# Antibody Fv variants against a Selenomonas HPt domain-containing protein

Target, the HPt domain-containing protein from Selenomonas: MEQLEIKQILSDAGTDYNKGLERFMGNVALYHKFLLKFLDDSSFAKFKESFAASDMEQAAKSVHTLKGTAGNLSLMSLFTAADEMVQALRVGKSSQETGPLAEQVEKVYNETCEAIRKTIK

Starting Fv, with heavy (H:) and light (L:) chains each numbered sequentially: VH: EVQLVESGGGLVKPGGSLRLSCAASGFTFSKYDMHWVRQTPEKRLEWVATILEFGEYTYFPDSVKGRFTISRDNAKNSLYLQMNSLRAEDTAVYYCARLLEIFQGPDDDLNDVWGQGTTVTVSS VL: DIVMTQTPLSLSVTPGQPASISCKSSQRDDYGYVVGDVNWYLQKPGQSPQLLIYYDIDRASGVPDRFSGSGSGTDFTLKISRVEAEDVGVYYCMQSTGISYTFGGGTKVEIK

Folding the sequences together gives this model.
């Protein structure tokens, strides 16, 4: 799959491809390798598990890790969704407020991963 | 029990070469990216090399690119740094390190592992 | 390239008193986009660096809760609520940008 097509697929799903490539010193193969490695990252799964168990201390740690990982790869829609969840947990917002944010993190996480998987076909 | 042990440091003249080794134990070496970090006589820490878990990707800062090569032998749990065209500014304690990765693994091991360091002195 | 500027260069603290160490990112790098994550390390006398804080605020395994991190944008802080004798050493901040690592110049903490 050509680089331009990969860039379009990822950008449509909220990845800032040019910024991500810059973070990897313009090394296309290395940046794409790290995007594929993201599919094996466990921080979202750990966030979902701890949030469902009402372990908000662990949920906050896990979604903060997810935010950092997304930022390093310039997965900006995911970074933004994760950051909103981090801020809500830090100020102790209620489950009525945090529930929709958790759904948004999951939605954007799945969309981001789907886009990455399309690039390896 | 997790341990990294560096060796191969010494005194070398400018323009010379030196090969550092690092022996890993107590963890599954082949699952982790590995790094070299050096500490100058001024106590500044400086990253020098990275190699991914299977050895197919390596990268370096501009200060050593083209002069240093990093390699690994996963069957021997060993990491290597080949240093060529050495300069006085390469004088440092060289640490082998497993640094915190940006990805969260299935377990909760988020600690760095650093060796004790090996001293390289580049002097006429 | 990003420059991480630590202040102060050294700190002499009475046991049981708080300490605060600052780290500031220059944002000169062509990468330009800093997401705000900083790690903190302690190098005790005669030892290798050890991770204290990752992702600005999260304590590494085994790190006491008297250590806390904070910060946003380009400004980051490590606080020790009550300094103990075992806390002496040199503290470093570190910022990663993709595949590069940049350390601050270090802050020496001593007991007076």
């Amino acid at each position: 799959m050509e680089q331009l097509e990969i860039k379009q697929i990822l950008s449509d799903a909220g990845t800032d491809y040019n910024k991500g490539l810059e973070r990897f010193m313009g090394n296309v193969a290395l940046y794409h390798k790290f995007l594929l490695k993201f599919l094996d990252d466990s921080s979202f799964a750990k966030f979902k598990e701890s949030f469902a168990a009402s372990d908000m201390e662990q949920a906050a740690k896990s979604v903060h890790t997810l935010k950092g990982t997304a930022g390093n790869l310039s997965l900006m829609s995911l970074f933004t969704a994760a950051d909103e969840m981090v801020q809500a947990l830090r100020v102790g917002k209620s489950s009525q407020e945090t529930g929709p944010l958790a759904e948004q993190v999951e939605k954007v996480y799945n969309e981001t991963c789907e886009a990455i998987r399309k690039t390896i076909k | 029990e997790v341990q990294l042990v560096e060796s191969g440091g010494g005194l070398v003249k400018p323009g010379g070469s030196l090969r550092l080794s690092c022996a890993a134990s107590g963890f599954t070496f082949s699952k982790y990216d590995m790094h070299w970090v050096r500490q100058t006589p001024e106590k500044r820490l400086e990253w020098v090399a990275t190699i991914l878990e299977f050895g197919e990707y390596t990268y370096f800062p501009d200060s050593v690119k083209g002069r240093f090569t990093i390699s690994r032998d996963n069957a021997k749990n060993s990491l290597y740094l080949q240093m060529n065209s050495l300069r006085a500014e390469d004088t440092a304690v060289y640490y082998c390190a497993r640094l915190l990765e940006i990805f969260q693994g299935p377990d909760d091991d988020l600690n760095d592992v650093w060796g004790q360091g090996t001293t390289v002195t580049v002097s006429s | 390239d990003i420059v991480m500027t630590q202040t102060p260069l050294s700190l002499s603290v009475t046991p049981g008193q708080p300490a605060s160490i600052s780290c500031k990112s220059s944002q000169r790098d062509d990468y330009g986009y800093v997401v705000g994550d900083v790690n903190w390390y302690l190098q005790k006398p005669g030892q290798s660096p050890q991770l204290l804080i990752y992702y600005d605020i999260d304590r590494a395994s085994g790190v006491p809760d008297r250590f806390s991190g904070s910060g946003s944008g380009t400004d980051f802080t490590l606080k020790i609520s009550r300094v103990e004798a075992e806390d002496v050493g040199v503290y470093y901040c570190m910022q990663s940008t993709g595949i590069s690592y940049t350390f601050g110049g270090g802050t020496k903490v001593e007991i007076k």

All structures, and all judgments of whether a mutation strengthened, weakened or maintained binding, were computed rather than measured.

## Glutamine in place of H:Phe103

In the starting design, H:Phe103 of CDR-H3 lay against target residues Phe34, Lys37, Phe38, Asp41, Thr69 and Leu73 (target residues carry no prefix throughout). With glutamine in its place, predicted affinity was far lower. The glutamine hydrogen-bonded to the Phe34 backbone but lost Phe38, Asp41 and Leu73, and neighboring H:Gln104 lost hydrogen bonds to Asp41 and Ser42. A polar amide probably could not replace nonpolar bulk in this largely hydrophobic site.

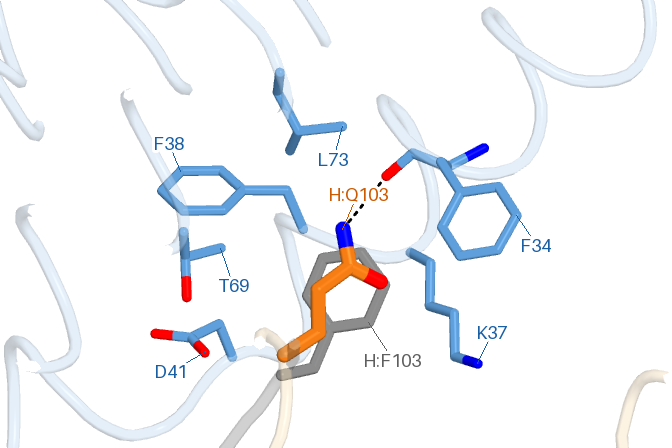
Glutamine (orange, new) in place of H:Phe103 (gray, old), with target residues Phe34, Lys37, Phe38, Asp41, Thr69 and Leu73 in blue. In every panel, a dashed line is a polar contact in that particular model; a bond that most other predictions lack is treated as absent in the text.

## Leucine in place of H:Gly105

The backbone of H:Gly105, in CDR-H3, formed a hydrogen bond with the target's Lys46. Leucine here was predicted to be tolerated, and the starting design remained the running best. The bond disappeared, and the leucine only grazed Asp40, Ser42 and Lys46, suggesting that neither the bond nor the added side chain mattered much.

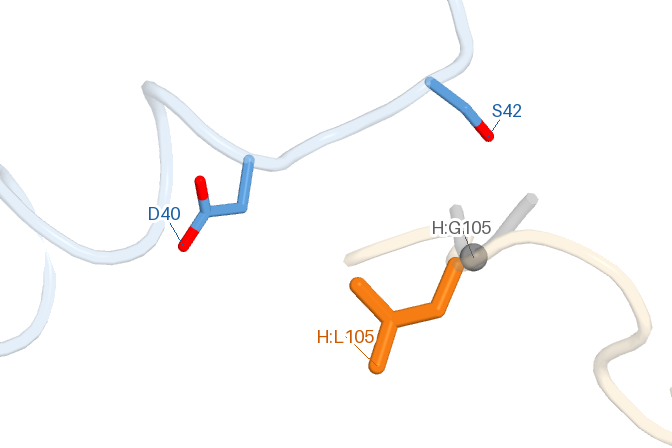
Leucine in place of H:Gly105, beside target Asp40 and Ser42.

## Phenylalanine in place of H:Leu52

This mutation enlarged a CDR-H2 leucine that rested against Lys33 and Phe34 on a target helix. The candidate ranked lower than the running best. Phenylalanine kept both contacts and also reached Leu30, so the contacts alone did not explain the decline. The rigid ring may have fitted the available space less comfortably.

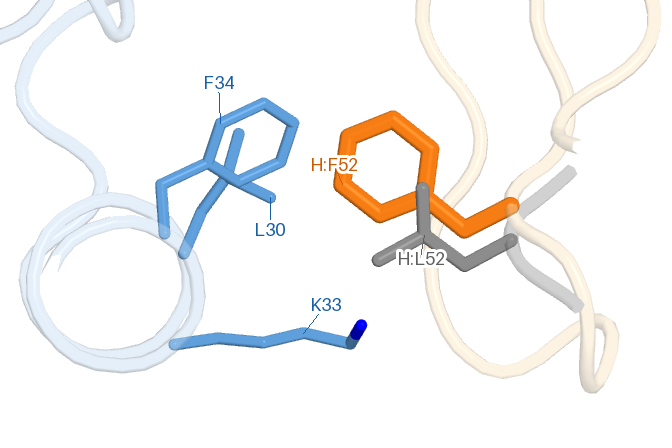
Phenylalanine in place of H:Leu52, with target Leu30, Lys33 and Phe34.

## Aspartate in place of L:Tyr31

L:Tyr31 of CDR-L1 had no consistent contact with the target. Exchanging it for aspartate left predicted affinity about the same, and the mutation was not kept. The carboxylate brushed Lys19 without forming a salt bridge, while L:Val34 gained contact with Phe79 and L:Val35 lost Gly71. These small changes may have offset one another.

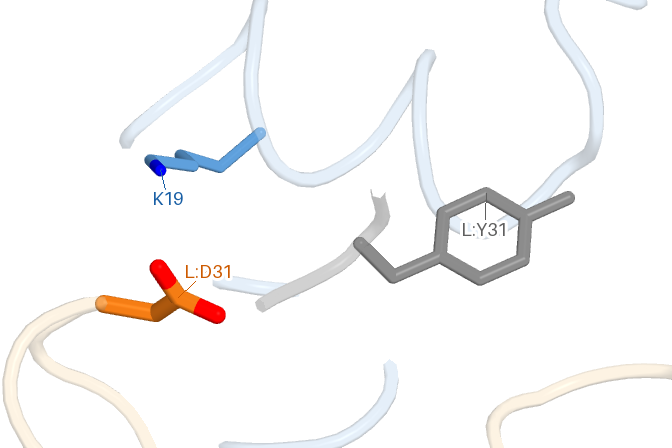
Aspartate in place of L:Tyr31 near target Lys19, with the earlier binder overlaid on the new pose.

## Tyrosine in place of H:Phe103

Tyrosine added a hydroxyl to the CDR-H3 ring that sat among the target's Phe34, Lys37, Phe38, Asp41, Thr69 and Leu73. By the model, this candidate was less likely to bind. Of those partners only Phe34 and Leu73 remained, and the hydrogen bond from H:Gly105 to Lys46 was lost. The site appeared to accommodate a polar tip poorly, forcing the ring to sit differently.

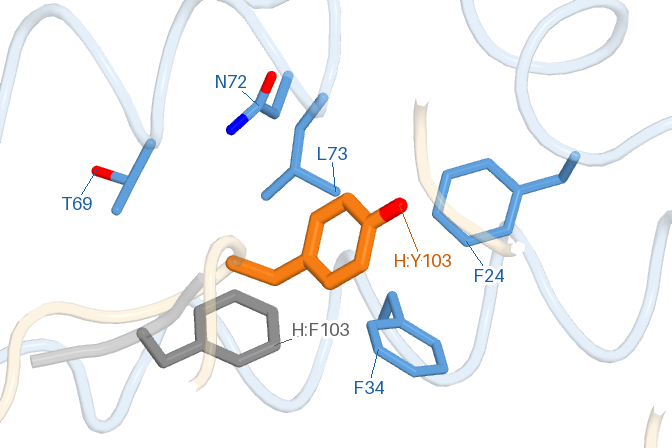
Tyrosine in place of H:Phe103 among target Phe24, Phe34, Thr69, Asn72 and Leu73, with the earlier binder superimposed.

## Glutamine in place of L:Tyr33

In CDR-L1, L:Tyr33 contacted the target's Lys19, Arg23 and Met76, and its backbone hydrogen-bonded to Arg23. The glutamine candidate ranked about level with the running best and was set aside. Only a marginal contact with Met76 survived, which implied that the tyrosine contributed less than its contacts suggested.

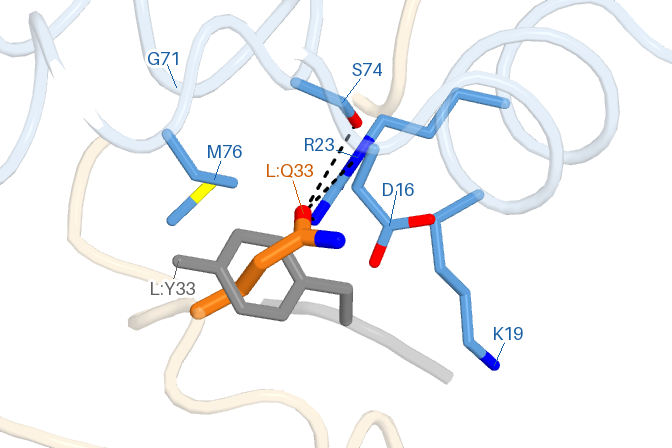
Glutamine in place of L:Tyr33 near target Lys19, Arg23 and Met76, with the earlier binder overlaid.

## Leucine in place of L:Gly98

L:Gly98 of CDR-L3 made only glancing contact with the target's Arg23, Phe24 and Asn72. Leucine was predicted to be advantageous, and this candidate became the running best. The new side chain settled against Phe24 and Asn72, probably filling space that glycine had left empty. CDR-H2 also adjusted: H:Phe54 met Lys33 and Phe34, and H:Glu53 leaned on Lys37, while H:Leu52, H:Tyr57 and H:Tyr59 lost Lys33, Ala29 and Leu30, respectively.

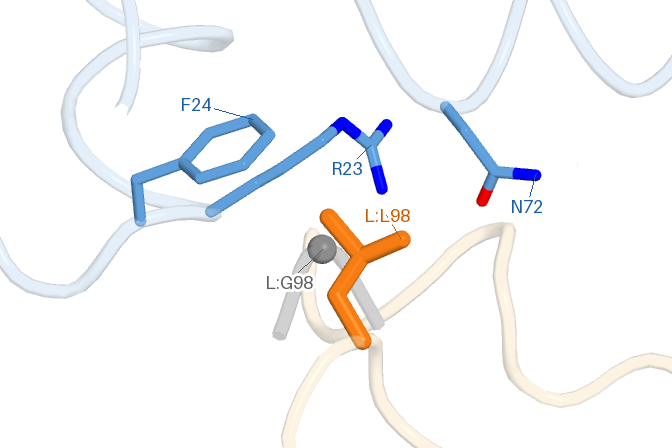
Leucine in place of L:Gly98, with target Arg23, Phe24 and Asn72.

## Tyrosine in place of H:Asp108

In the design now carrying L:Leu98, H:Asp108 of CDR-H3 lay just within reach of the target's Lys46. Predicted affinity was lower with tyrosine. The ring found no stable partner, and the H:Phe54 contacts disappeared, although H:Tyr59 regained Leu30 and L:Leu98 reached Phe34. Removing a negative charge near a lysine-rich surface may have cost some electrostatic attraction.

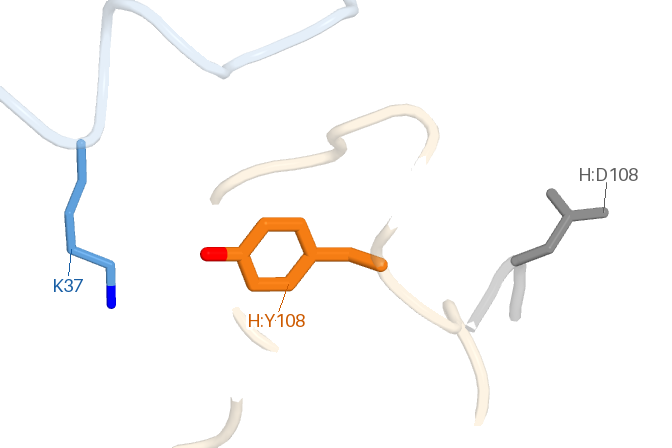
Tyrosine in place of H:Asp108, with target Lys37 and the earlier binder superimposed.

## Methionine in place of H:Tyr57

The ring of H:Tyr57, in CDR-H2, covered the target's Leu30 and Lys33. Substituting methionine was predicted to be damaging. It touched the same residues, and farther away L:Asp58 gained a salt bridge to Arg90 while L:Arg59 lost a backbone hydrogen bond to Lys61. The local contacts offered no explanation, though a flat, rigid ring may suit this helix surface better than a flexible chain.

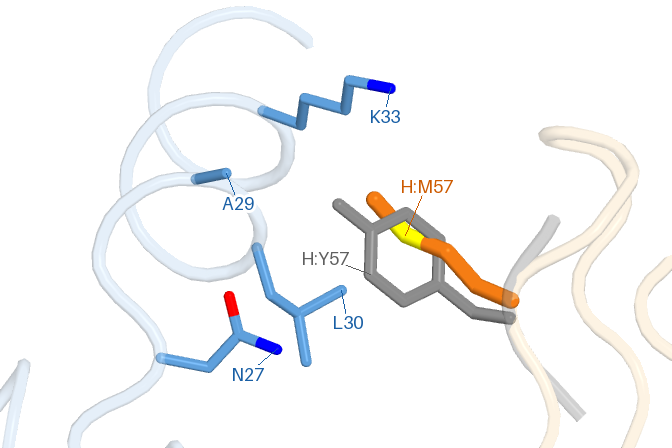
Methionine in place of H:Tyr57, with target Asn27, Ala29, Leu30 and Lys33.

## Valine in place of L:Tyr31

In the running best, L:Tyr31 lightly touched the target's Lys19. The model made the valine candidate less likely to bind. Valine skimmed Glu22 and Arg23, and L:Tyr33 gained a backbone hydrogen bond to Arg23, but H:Glu53 and H:Phe54 lost packing across the interface. Since aspartate had been tolerated here in the starting design, the cost may have come from valine's branched shape altering the loop rather than from loss of the ring.

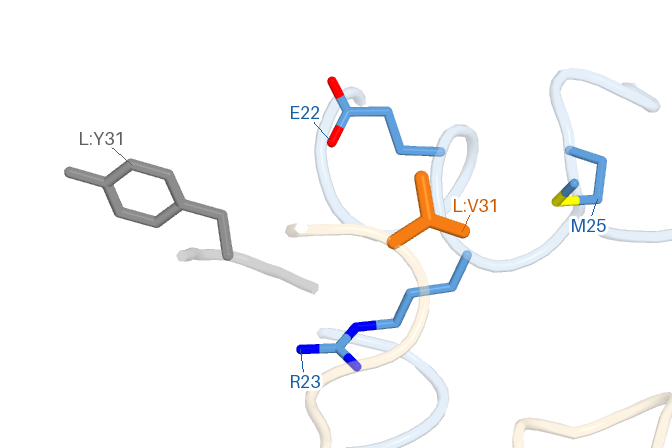
Valine in place of L:Tyr31 near target Glu22, Arg23 and Met25, with the earlier binder overlaid.

## Proline in place of H:Gln104

H:Gln104 of CDR-H3 used its backbone to hydrogen-bond with the target's Asp41 and Ser42, and also lay against Lys46. With proline, the design ranked lower. Only faint contact with Asp41 remained, and H:Ile102 lost both Phe34 and its backbone bond to Thr69. Proline lacks an amide hydrogen and restricts backbone geometry, either of which could have disturbed this stretch of the loop.

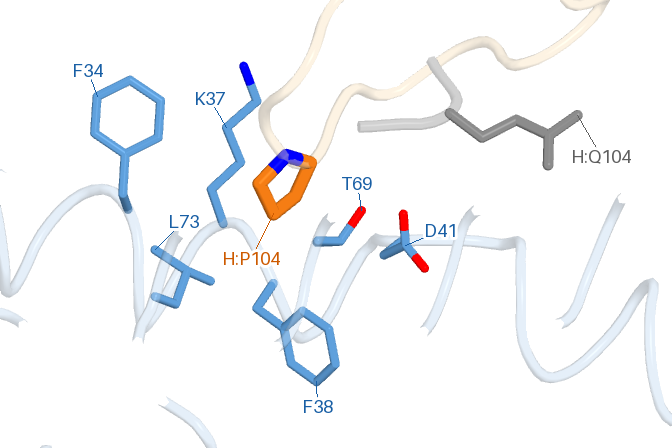
Proline in place of H:Gln104, with target Phe34, Lys37, Phe38, Asp41 and Thr69 and the earlier binder superimposed.

## Phenylalanine in place of L:Asp37

L:Asp37 of CDR-L1 had no lasting partner on the target. Predicted affinity was far higher with phenylalanine, which joined L:Leu98 in the running best. The ring lay across Thr65, Gly68 and Thr69, where glycine's lack of a side chain probably left room on the helix for a flat hydrophobic group.

The binder's pose also shifted. Salt bridges formed from H:Asp33 to Lys37 and from H:Glu53 to Lys33, H:Leu52 regained Lys33, and H:Phe54 left Lys33 and Phe34. Some of the benefit may therefore have come from this wider rearrangement.

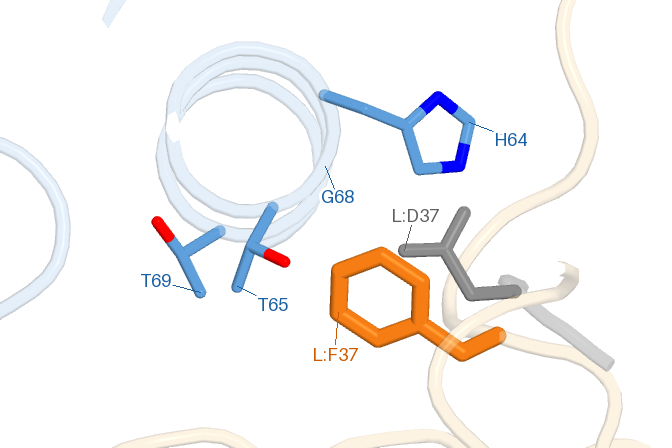
Phenylalanine in place of L:Asp37 beside target His64, Thr65, Gly68 and Thr69, with the earlier binder overlaid.

## Asparagine in place of H:Ile102

In the shifted pose, H:Ile102 of CDR-H3 rested on the target's Thr69. Asparagine made little difference to predicted affinity and was not carried forward. It barely reached Thr69 and Asn72, and H:Glu53 lost its salt bridge to Lys37. New polar contacts may have compensated, including those from H:Gly105 and H:Asp108 to Lys46 and from the L:Gly36 backbone to Asn72.

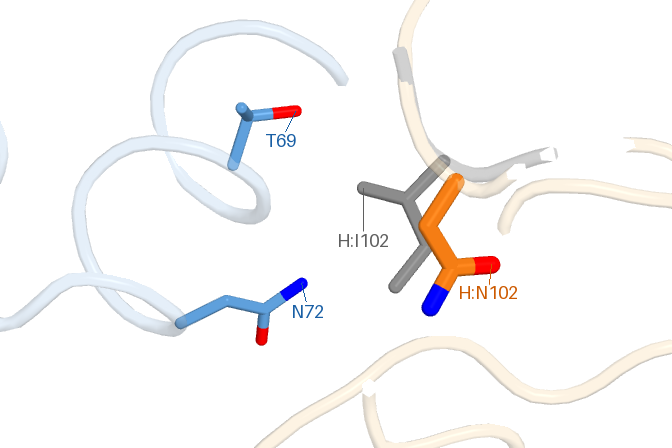
Asparagine in place of H:Ile102, with target Thr69 and Asn72.

## Isoleucine in place of H:Phe103

This mutation put a smaller, branched hydrocarbon where the ring contacted the target's Phe34, Lys37, Phe38, Asp41, Thr69 and Leu73. The candidate ranked higher and became the running best. Isoleucine retained only Lys37, Phe38 and Asp41, and H:Glu53 lost its bridge to Lys37, but H:Pro106 reached Ser42 and the L:Leu98 backbone hydrogen-bonded to Asn72. Unlike glutamine and tyrosine, tried in the starting design, isoleucine was wholly nonpolar, and its compactness may have let the surrounding loops settle more favorably.

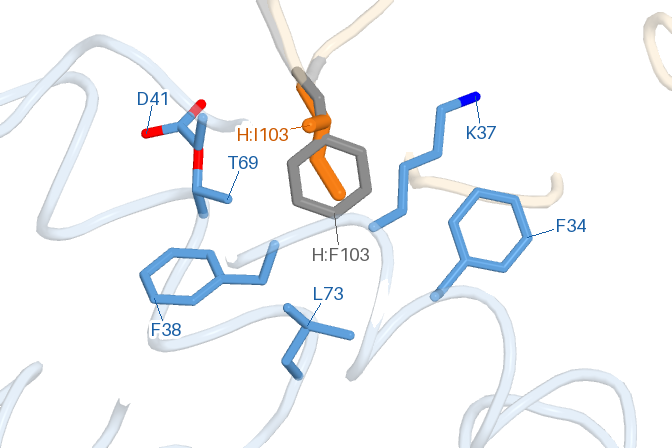
Isoleucine in place of H:Phe103, with target Phe34, Lys37, Phe38, Asp41, Thr69 and Leu73.

## Asparagine in place of L:Tyr33

By this stage, L:Tyr33 lay against the target's Lys67 and Phe79. Asparagine was predicted to be tolerated, leaving the running best unchanged. It kept just a trace of contact with Phe79. Together with the earlier glutamine result, this suggested that the ring was dispensable in either setting.

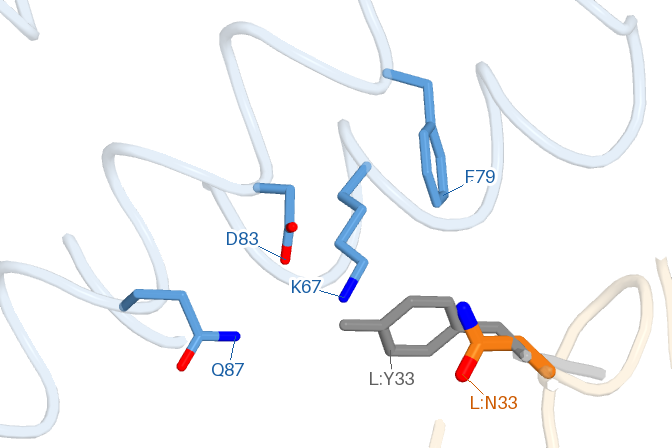
Asparagine in place of L:Tyr33, with target Lys67, Phe79, Asp83 and Gln87.

## Alanine in place of H:Ile103

Alanine shortened the CDR-H3 side chain that touched the target's Lys37, Phe38 and Asp41 to a methyl group. By the model, the candidate was far less likely to bind. Alanine reached only Lys37, H:Leu52 lost Phe34, and L:Leu98 lost its hydrogen bond to Asn72. L:Arg59 also came close to the like-charged Lys61. A methyl group was probably too small to fill the hydrophobic site and support the surrounding contacts.

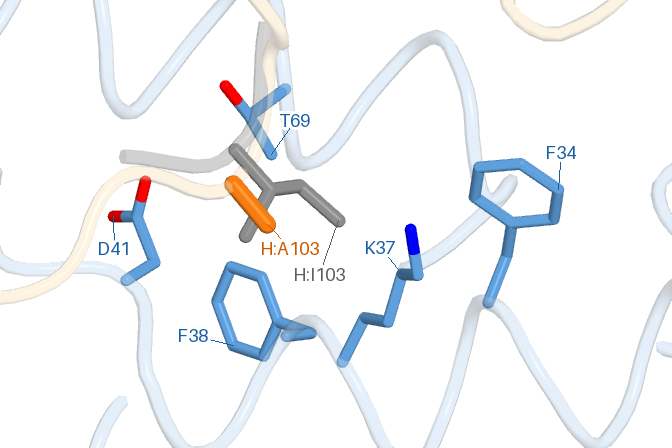
Alanine in place of H:Ile103, with target Phe34, Lys37, Phe38, Asp41 and Thr69.

## Tryptophan in place of H:Tyr57

H:Tyr57 now spanned the target's Ala29, Leu30 and Lys33. The tryptophan candidate ranked about the same as the running best and did not replace it. The larger ring kept those contacts and added Asn27, while H:Tyr59 gained Leu30 and L:Leu98 lost its bond to Asn72. Set beside the methionine result, this pointed to a preference for an aromatic face, with no evident reward for extra size.

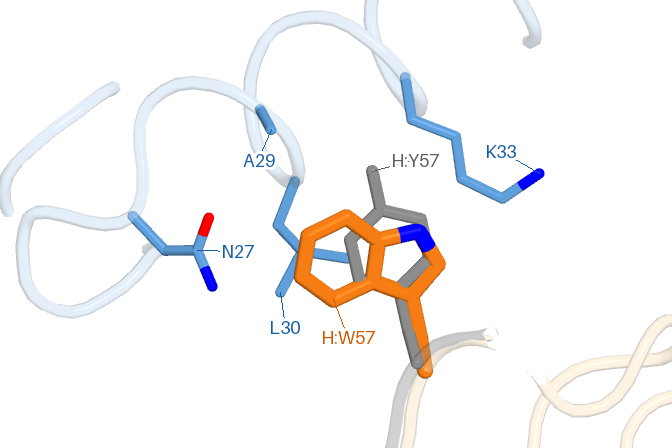
Tryptophan in place of H:Tyr57, with target Asn27, Ala29, Leu30 and Lys33.

## The final design and what the predictions favored

The best design overall carried leucine in place of L:Gly98, phenylalanine in place of L:Asp37 and isoleucine in place of H:Phe103. Its predicted affinity was far higher than that of the starting design, and its interface was modelled with confidence.

Final sequence: VH: EVQLVESGGGLVKPGGSLRLSCAASGFTFSKYDMHWVRQTPEKRLEWVATILEFGEYTYFPDSVKGRFTISRDNAKNSLYLQMNSLRAEDTAVYYCARLLEIIQGPDDDLNDVWGQGTTVTVSS VL: DIVMTQTPLSLSVTPGQPASISCKSSQRDDYGYVVGFVNWYLQKPGQSPQLLIYYDIDRASGVPDRFSGSGSGTDFTLKISRVEAEDVGVYYCMQSTLISYTFGGGTKVEIK

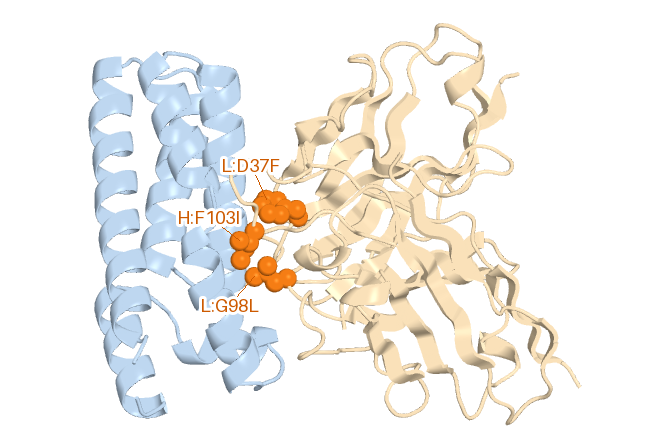
The whole final complex, with the target in pale blue, the binder in pale orange and side chains that differ from the start as orange spheres.

The predictions favored well-fitted hydrophobic side chains against the target's helices. H:103 needed nonpolar bulk beside Lys37, Phe38 and Asp41, with isoleucine preferred to phenylalanine. Leucine at L:98 suited the patch of Phe24, Phe34, Asn72 and Leu73, and phenylalanine at L:37 suited the surface at Thr65 and Gly68. In CDR-H2, the model favored leucine at H:52 and an aromatic ring at H:57.

Around these contacts, acidic residues paired with the target's basic ones: H:Asp33 and H:Glu101 with Lys37, H:Glu53 and H:Glu56 with Lys33, L:Asp29 with Arg23, and L:Asp30 with Lys19. Their individual contributions were not tested. The H:Gln104 backbone held Ser42, while H:102, H:105 and L:33 accepted the substitutions tried.

The predictions disfavored polar groups or a very small side chain at H:103, proline at H:104, phenylalanine at H:52 and methionine at H:57. They also disfavored tyrosine at H:108 and valine at L:31, even though the residues replaced had scarcely touched the target.